# Mutating a minibinder against a UDP-glucosyltransferase

The target is a UDP-glucosyltransferase from the flowering-plant group Pentapetalae, possibly just one domain of it. The site is a largely hydrophobic surface formed by helices, strands and loops.

Target sequence: METADVDQPLFSCHILAIPYPGRGHINPLMNLCKLIAATSTPNHLLQLSVIVTEEWFSFLKSEAKPDNIQFRTIPNVIPSEKDKAKDLLGFMKTVFTKMEAPVDSILDGVPKPNVILADSFLPWAVSIGERRNIPVASFWPMSATIFSLFYHYQLFLANGHFEANFTGTFSTVSC

Starting binder, 71 residues: MRELTPEELEQARRAVRRPRELADLVIRGASEEEVAEFIREFAEEVLGSPLLRNSPFILDLTKGRHKAYPV

Here is the predicted structure of the unmutated complex.
């Protein structure tokens, strides 16, 4: 049984991962990326690029991560995280309208990823994949999604926009 | 690798389309009242589905291959 060690991988795979900007979305996606990264082998190398804003990179750069996960940054084209609660609709609008172009530009400067792994709250990532013929996997981050919906609902309730039959639903849903 | 039932798969497919609908609503400048009503309906949809409220998943959106994988 010859175990000739070939330094070249039999197959290499590059995943471009795109979280929605926010701790409740980034943490679950990073956890998934770490699970995927751990499946890398010499014969089947995996590299993951996680796209974050410059601000989020500054928050994340000191956290431990596998060597096969790298951050790639885009400019701070969305409001700061500390200002998010002041205008949640405006924050969402900038995510939906301002992040696509810089992310698309990263793809011009790197070898084509084999797959885009994107938060389900980034619908423009599907558009990028379609235009570039890159498969897209949409990630549903259960707990972050529920928190975001409840936060927006309570904010609108506090402003008197809705009468809340939904609060009964909250009291019966426990995670 | 658990397969979703047809009902669960349809719930997952509808759910991942809702952020696009929300984005379109916000981009066109819908009122706070319209957005809040959308969010209320979406929240009820999520909380009414054991899949959506309890399970992270990956939905493969590659054209012609719409499979979902619990994580």
């Amino acid at each position: 049984m010859e175990t000739a060690d070939v330094d070249q991988p039999l197959f290499s795979c590059h995943i471009l991962a795109i979280p929605y900007p926010g701790r409740g979305h980034i943490n679950p996606l990073m956890n998934l990326c770490k699970l995927i990264a751990a499946t890398s082998t010499p014969n089947h190398l995996l590299q993951l690029s996680v796209i974050v804003t410059e601000e989020w990179f500054s928050f994340l750069k000191s956290e431990a991560k596998p060597d096969n996960i790298q951050f790639r940054t885009i400019p701070n084209v969305i409001p700061s995280e500390k200002d998010k609660a002041k205008d949640l609709l405006g924050f969402m609008k900038t995510v939906f309208t301002k992040m696509e172009a810089p992310v698309d530009s990263i793809l011009d400067g790197v070898p084509k990823p084999n797959v885009i792994l994107a938060d389900s709250f980034l619908p423009w990532a599907v558009s990028i994949g379609e235009r570039r013929n890159i498969p897209v996997a949409s990630f549903w981050p259960m707990s972050a999604t529920i928190f975001s919906l409840f936060y927006h609902y309570q904010l609108f309730l506090a402003n008197g926009h809705f009468e809340a039959n939904f609060t009964g639903t909250f009291s019966t849903v426990s995670c | 690798m658990r397969e979703l039932t047809p009902e669960e798969l349809e719930q997952a497919r509808r759910a991942v389309r809702r952020p696009r609908e929300l984005a379109d609503l916000v981009i066109r400048g819908a009122s706070e009242e319209e957005v809040a009503e959308f969010i209320r309906e979406f929240a009820e949809e999520v909380l009414g589905s054991p899949l959506l409220r309890n399970s992270p998943f990956i939905l493969d959106l590659t054209k012609g291959r719409h499979k979902a994988y619990p994580v």

All structures and binding outcomes here are computed predictions, and none comes from an experiment. Each trial mutates the best design so far and is compared with it. Residues numbered above 71 always belong to the target.

## Trial 1: A36M

What does methionine do in place of Ala36, in the binder's second helix?

Prediction: A36M ranks about the same and is not kept. Alanine rests against target Phe156 and Phe162, whereas the longer methionine finds no lasting contact.

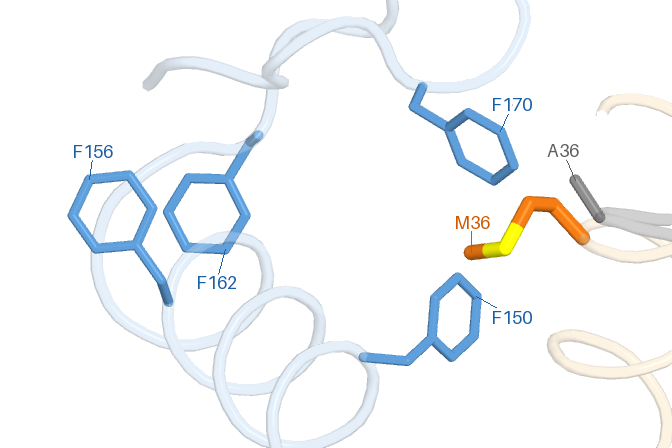
A36M near target Phe156 and Phe162, with the old side chain gray, the new one orange and target residues blue. Only one of the repeated predictions is pictured each time, with dashes for its possible hydrogen bonds; the text follows the consensus of the predictions, so the two can differ.

## Trial 2: E33D

Does shortening Glu33, in the same binder helix, matter?

Prediction: E33D leaves the ranking essentially unchanged and is set aside. Glutamate only grazes target Phe162, so little is given up when aspartate makes no stable contact.

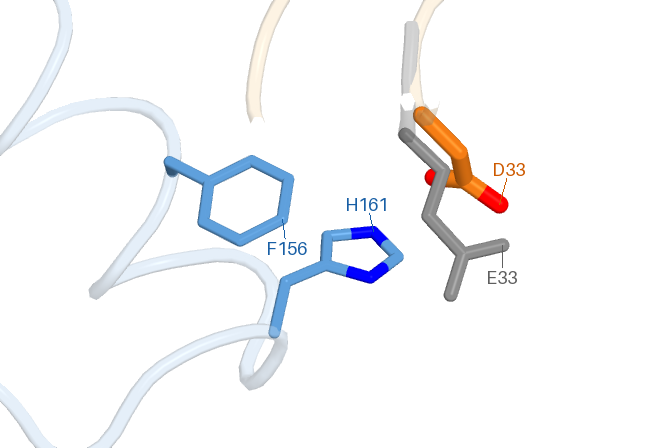
E33D beside target Phe156 and His161.

## Trial 3: E32V

How does valine compare with Glu32 in the binder's second helix?

Prediction: E32V ranks about level, so glutamate stays. A hydrogen bond to target His161 gives way to packing against Leu89, while binder Val26 and Thr62 gain contacts with target Met92 and Pro135, respectively. The gains and the loss may offset each other.

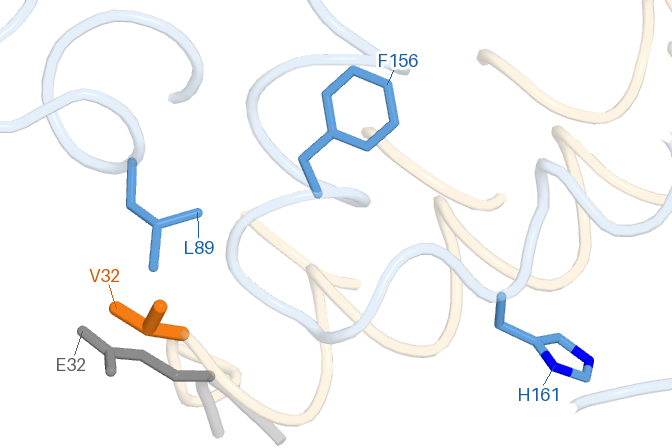
E32V with target Leu89, Phe156 and His161.

## Trial 4: L61Y

What happens when Leu61, in the loop after the binder's strand, becomes tyrosine?

Prediction: L61Y makes no real difference and is dropped. The backbone hydrogen bond to target Val136 persists. The ring extends packing from Ser138 to Val126 and Val136, without evident benefit.

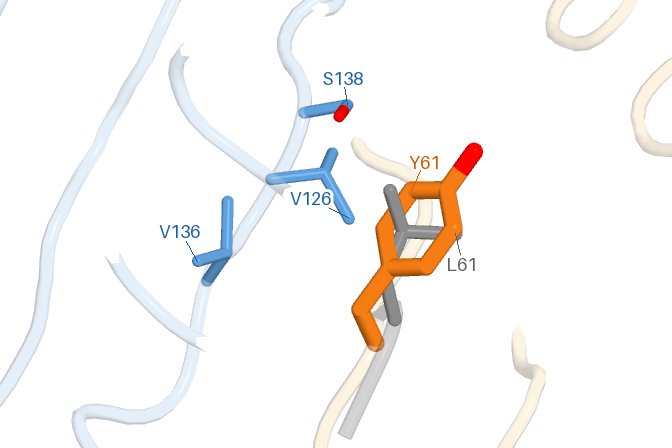
L61Y with target Val126, Val136 and Ser138.

## Trial 5: A23L, L47F and L52F

How does the binder fare with a larger side chain in each of its three helices?

Prediction: Together, A23L, L47F and L52F rank worse and are discarded. Binder Leu23 keeps target Phe96 and adds Pro123, but Phe47 loses leucine's contact with Phe150. Binder Phe52 merely brushes Met142, where leucine packs against Trp140 and forms a backbone hydrogen bond to it. The pose also shifts, and binder Val46 leaves Trp140. Disruption around this tryptophan is a plausible cause, though the trial cannot separate the mutations.

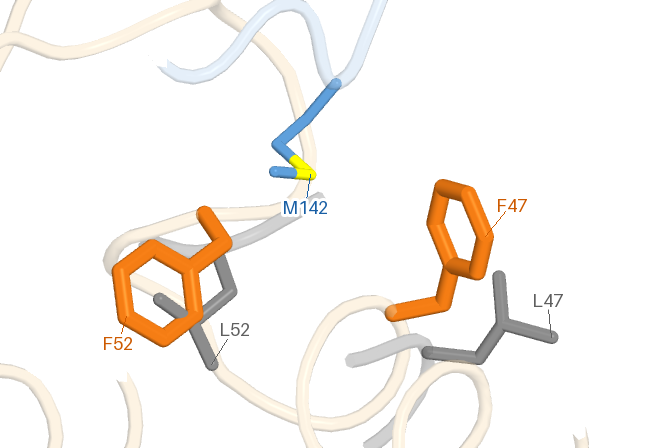
L47F and L52F with target Met142, the old binder superimposed on the new pose.

## Trial 6: I58V

What follows from trimming one carbon off Ile58, in the binder's strand?

Prediction: I58V ranks better and is carried forward. Isoleucine contacts target Leu32 and Ala137, while valine meets Leu117, and binder Leu61 gains packing against Val136. Both side chains are β-branched and suit a strand, but the smaller may sit more comfortably where binder and target strands pair.

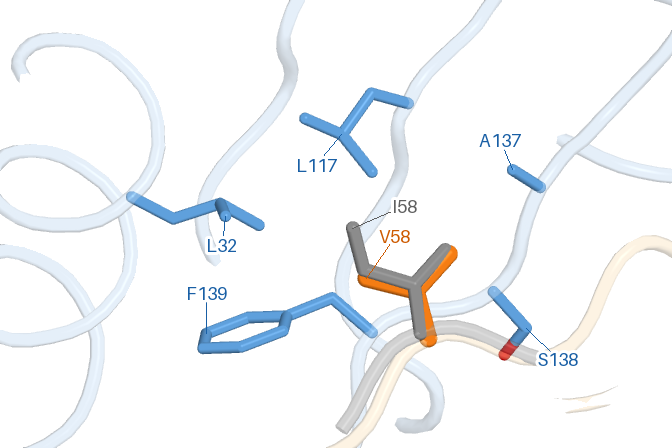
I58V among target Leu32, Leu117 and Ala137.

## Trial 7: S55T

Does threonine in place of the binder's loop residue Ser55 change anything?

Prediction: With S55T the design ranks better, becoming the best design so far. Serine lightly touches target Trp140, and threonine also skims Met142. Elsewhere, binder Phe42 reaches Ile146 and binder Leu47 reaches Phe166, so the added methyl may act indirectly by settling the loop.

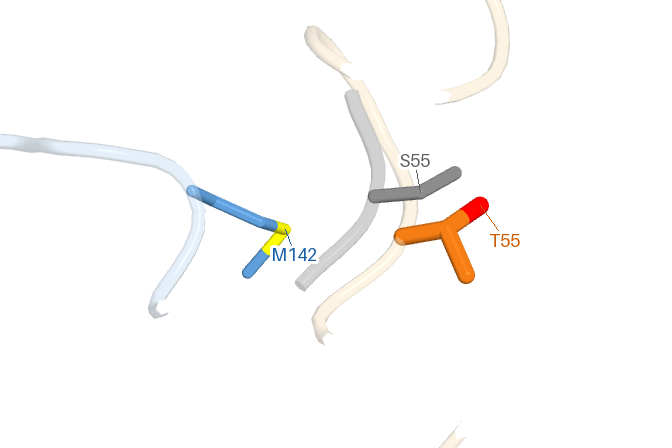
S55T beside target Met142.

## Trial 8: I39M, F42V and T55Y

What comes of two mutations in the binder's second helix plus a loop tyrosine?

Prediction: The combination of I39M, F42V and T55Y ranks worse and is not kept. Binder Met39 retains target Leu149 and Phe150 but loses Ile146 and Tyr153. Binder Val42 meets only Phe150, where phenylalanine spans Phe121, Trp140 and Ile146. Tyrosine's contacts are as faint as threonine's. Poorer filling of this hydrophobic surface may explain the result.

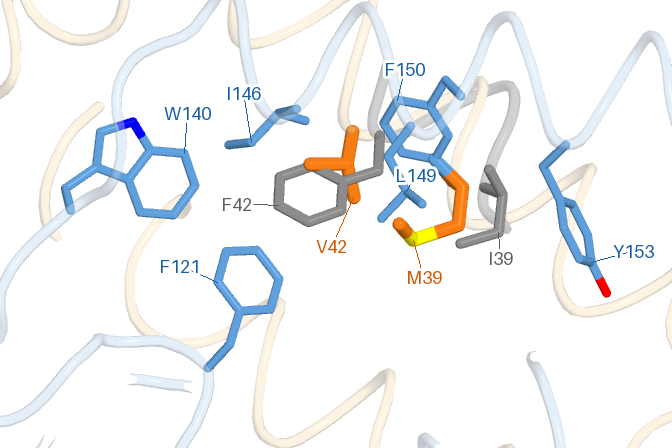
I39M and F42V with target Phe121, Trp140, Ile146, Leu149, Phe150 and Tyr153.

## Trial 9: L4A, P19A and A30G

How do smaller residues in the binder's first helix and its flanking loops perform?

Prediction: L4A, P19A and A30G rank better as a set, and all are adopted. Binder position 4 has no stable contact either way, Ala19 keeps target Phe121 but loses Ser120, and Gly30 newly grazes Leu89. Binder Leu22, Ala23 and Val26 gain Phe121, Pro123 and Met92, respectively, while binder Arg20 loses its hydrogen bonds to Pro123 and Ser127. Removing proline may let the helix settle differently, but that mutation is not tested alone.

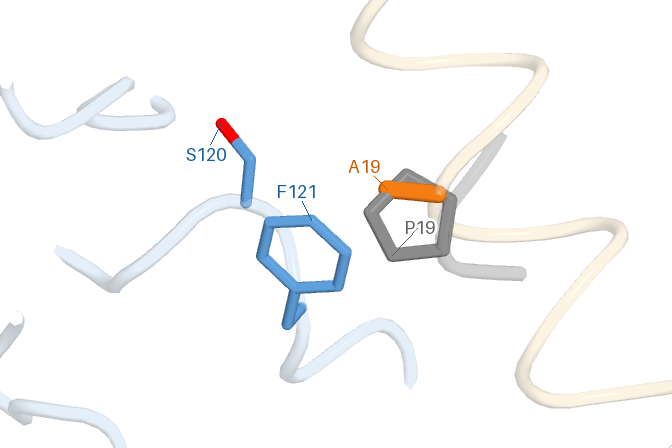
P19A beside target Ser120 and Phe121.

## Trial 10: R20K

What does lysine do in place of Arg20, in the binder's first helix?

Prediction: R20K ranks about the same, and arginine stays. Both long, positively charged side chains lie against target Pro123.

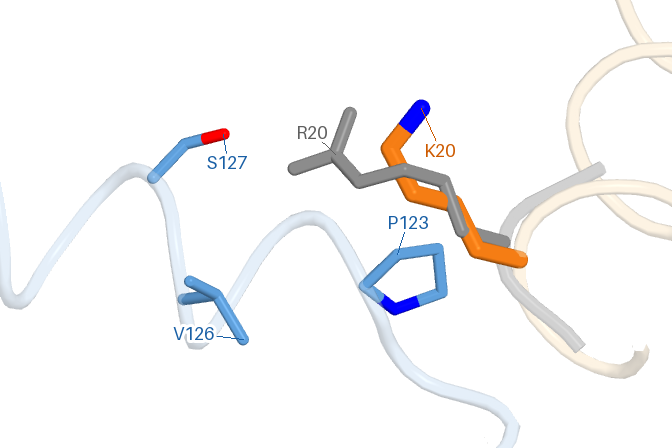
R20K with target Pro123, Val126 and Ser127.

## Trial 11: L52N, N54V and F57A

What happens when the binder's third helix and strand change together?

Prediction: The design with L52N, N54V and F57A ranks far worse and is discarded. Beforehand, binder Leu52 and Phe57 both pack against target Trp140 and make backbone hydrogen bonds with it, while Asn54 of the binder skims Met142. The variant cannot be placed reliably, so blaming lost hydrophobic cover on Trp140 is an inference.

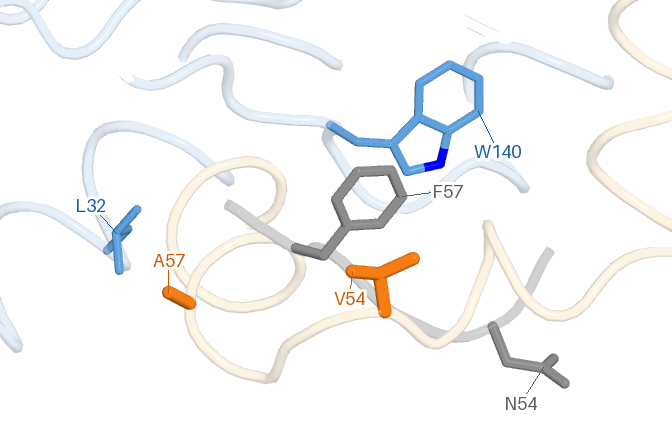
F57A and N54V with target Leu32 and Trp140, the variant overlaid on the earlier pose.

## Trial 12: R20Q, F42R and F57D

How does altering charges in the binder's first two helices and strand play out?

Prediction: R20Q, F42R and F57D together rank far worse and are dropped. In the parent, Arg20 meets target Pro123, Phe42 meets target Phe121, and both binder phenylalanines contact Trp140. No trustworthy pose emerges for the variant. Burying charges against aromatic rings in place of these phenylalanines would probably be costly.

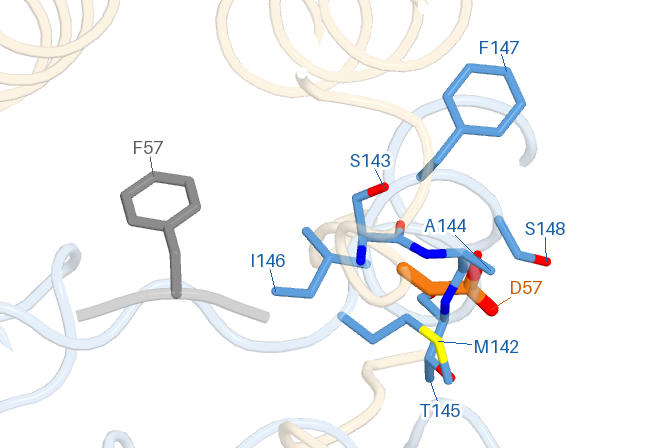
F57D near target Met142 through Ser148, the variant overlaid on the earlier pose.

## Trial 13: A23G, E32D and L52A

What results from shortening one side chain in each binder helix?

Prediction: With A23G, E32D and L52A, the design ranks far worse and is not kept. The original residues touch target Phe96 and Pro123 (Ala23), Leu89 faintly (Glu32) and Trp140 (Leu52). The variant's placement is uncertain. Glycine may loosen the first helix, and alanine may be too short to cover Trp140.

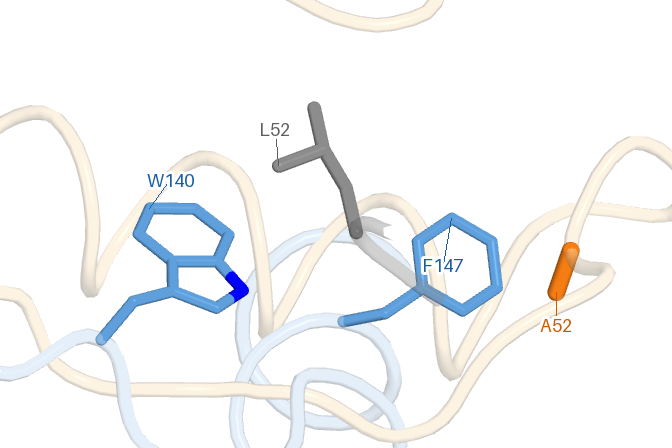
L52A with target Trp140 and Phe147, the variant overlaid on the earlier pose.

## Trial 14: L52F

What does phenylalanine do on its own at position 52, in the binder's third helix?

Prediction: L52F ranks far worse, so leucine stays. Its packing and backbone hydrogen bond with target Trp140 give way to glancing contacts with Trp140, Met142 and Ser143. Since phenylalanine is also hydrophobic, leucine's shape seems to matter, which fits the outcomes of trials 5, 11 and 13.

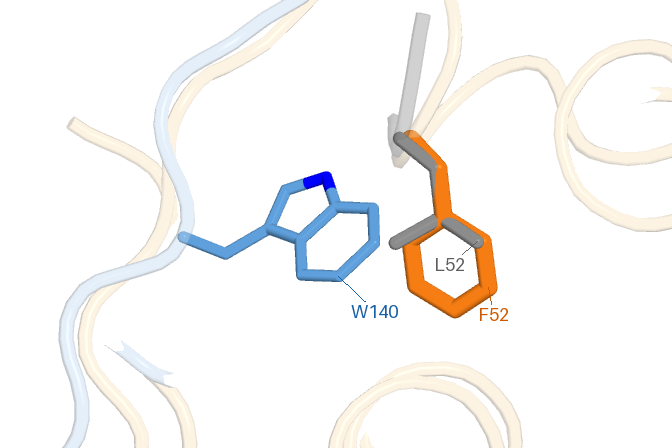
L52F beside target Trp140.

## Trial 15: R13E, L47E and L61Q

How does the binder respond to glutamates in its first two helices and a loop glutamine?

Prediction: R13E, L47E and L61Q rank better together and are carried forward. Binder positions 13 and 47 lack stable target contacts before and after. Binder Gln61 keeps the backbone bond and packing with Val136, adds packing against Val126 and Ser138, and hydrogen-bonds to Ser138. Binder Glu32 also gains Phe156. Tyrosine packs similarly in trial 4 without benefit, so the new hydrogen bond may help, though the glutamates could contribute too.

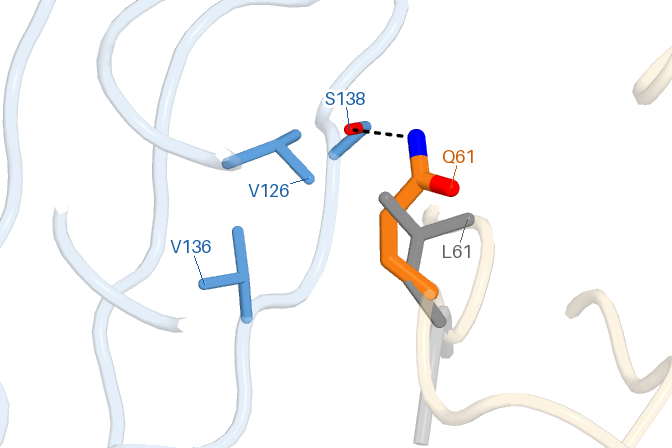
L61Q with target Val126, Val136 and Ser138.

## Trial 16: R20K

How does lysine at binder position 20 fare in this new background?

Prediction: R20K again ranks about level and is not adopted. Packing against target Pro123 persists. Binder Glu32 loses Phe156 and binder Ile39 loses Tyr153, at no apparent cost.

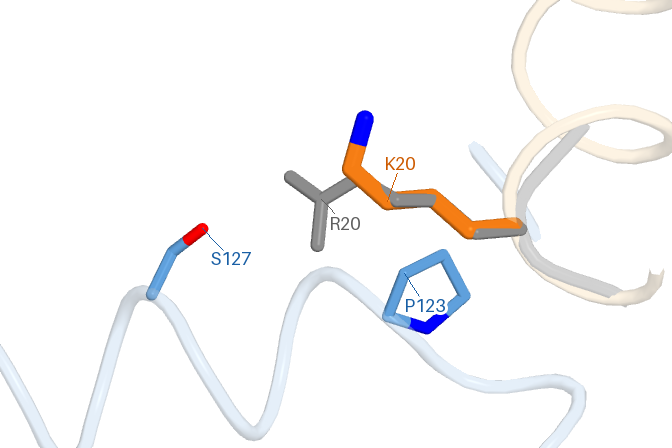
R20K beside target Pro123 and Ser127.

## The overall best design

The design from trial 15 ranks far better than the start and has a confidently predicted interface. It carries L4A, R13E, P19A, A30G, L47E, S55T, I58V and L61Q.

Final sequence: MREATPEELEQAERAVRRARELADLVIRGGSEEEVAEFIREFAEEVEGSPLLRNTPFVLDQTKGRHKAYPV

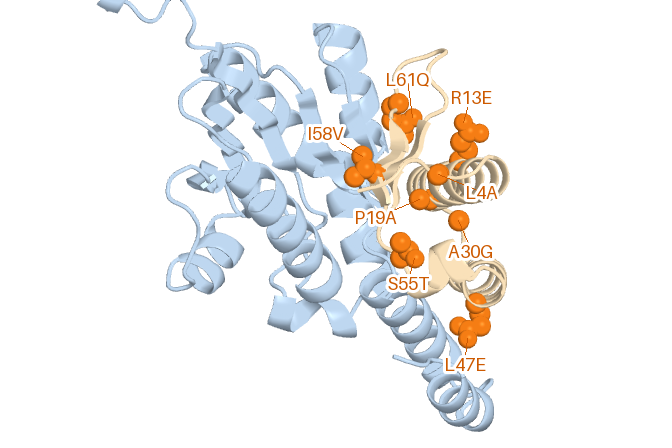
The final complex, with the target pale blue, the binder pale orange and side chains that differ from the start as orange spheres.

## What this target wants from a binder

The predictions favor hydrophobic cover around target Trp140 from binder Ala15, Phe42, Val46, Leu52 and Phe57. The evidence is clearest for leucine at 52, since the phenylalanines change only alongside other residues.

They also favor backbone pairing of binder positions 57, 59 and 61 with target Trp140, Ser138 and Val136, supported by a compact valine at 58, threonine at 55 and possibly a hydrogen-bonding glutamine at 61. In the binder's first helix, small Ala19 and Ala23 and aliphatic Leu22, Val26 and Ile27 cover the patch around target Phe96 and Phe121.

Binder positions 20, 32, 33 and 36 tolerate the single mutations tried. The predictions argue against replacing Leu52, and against combinations that put small or charged residues at 42 or 57.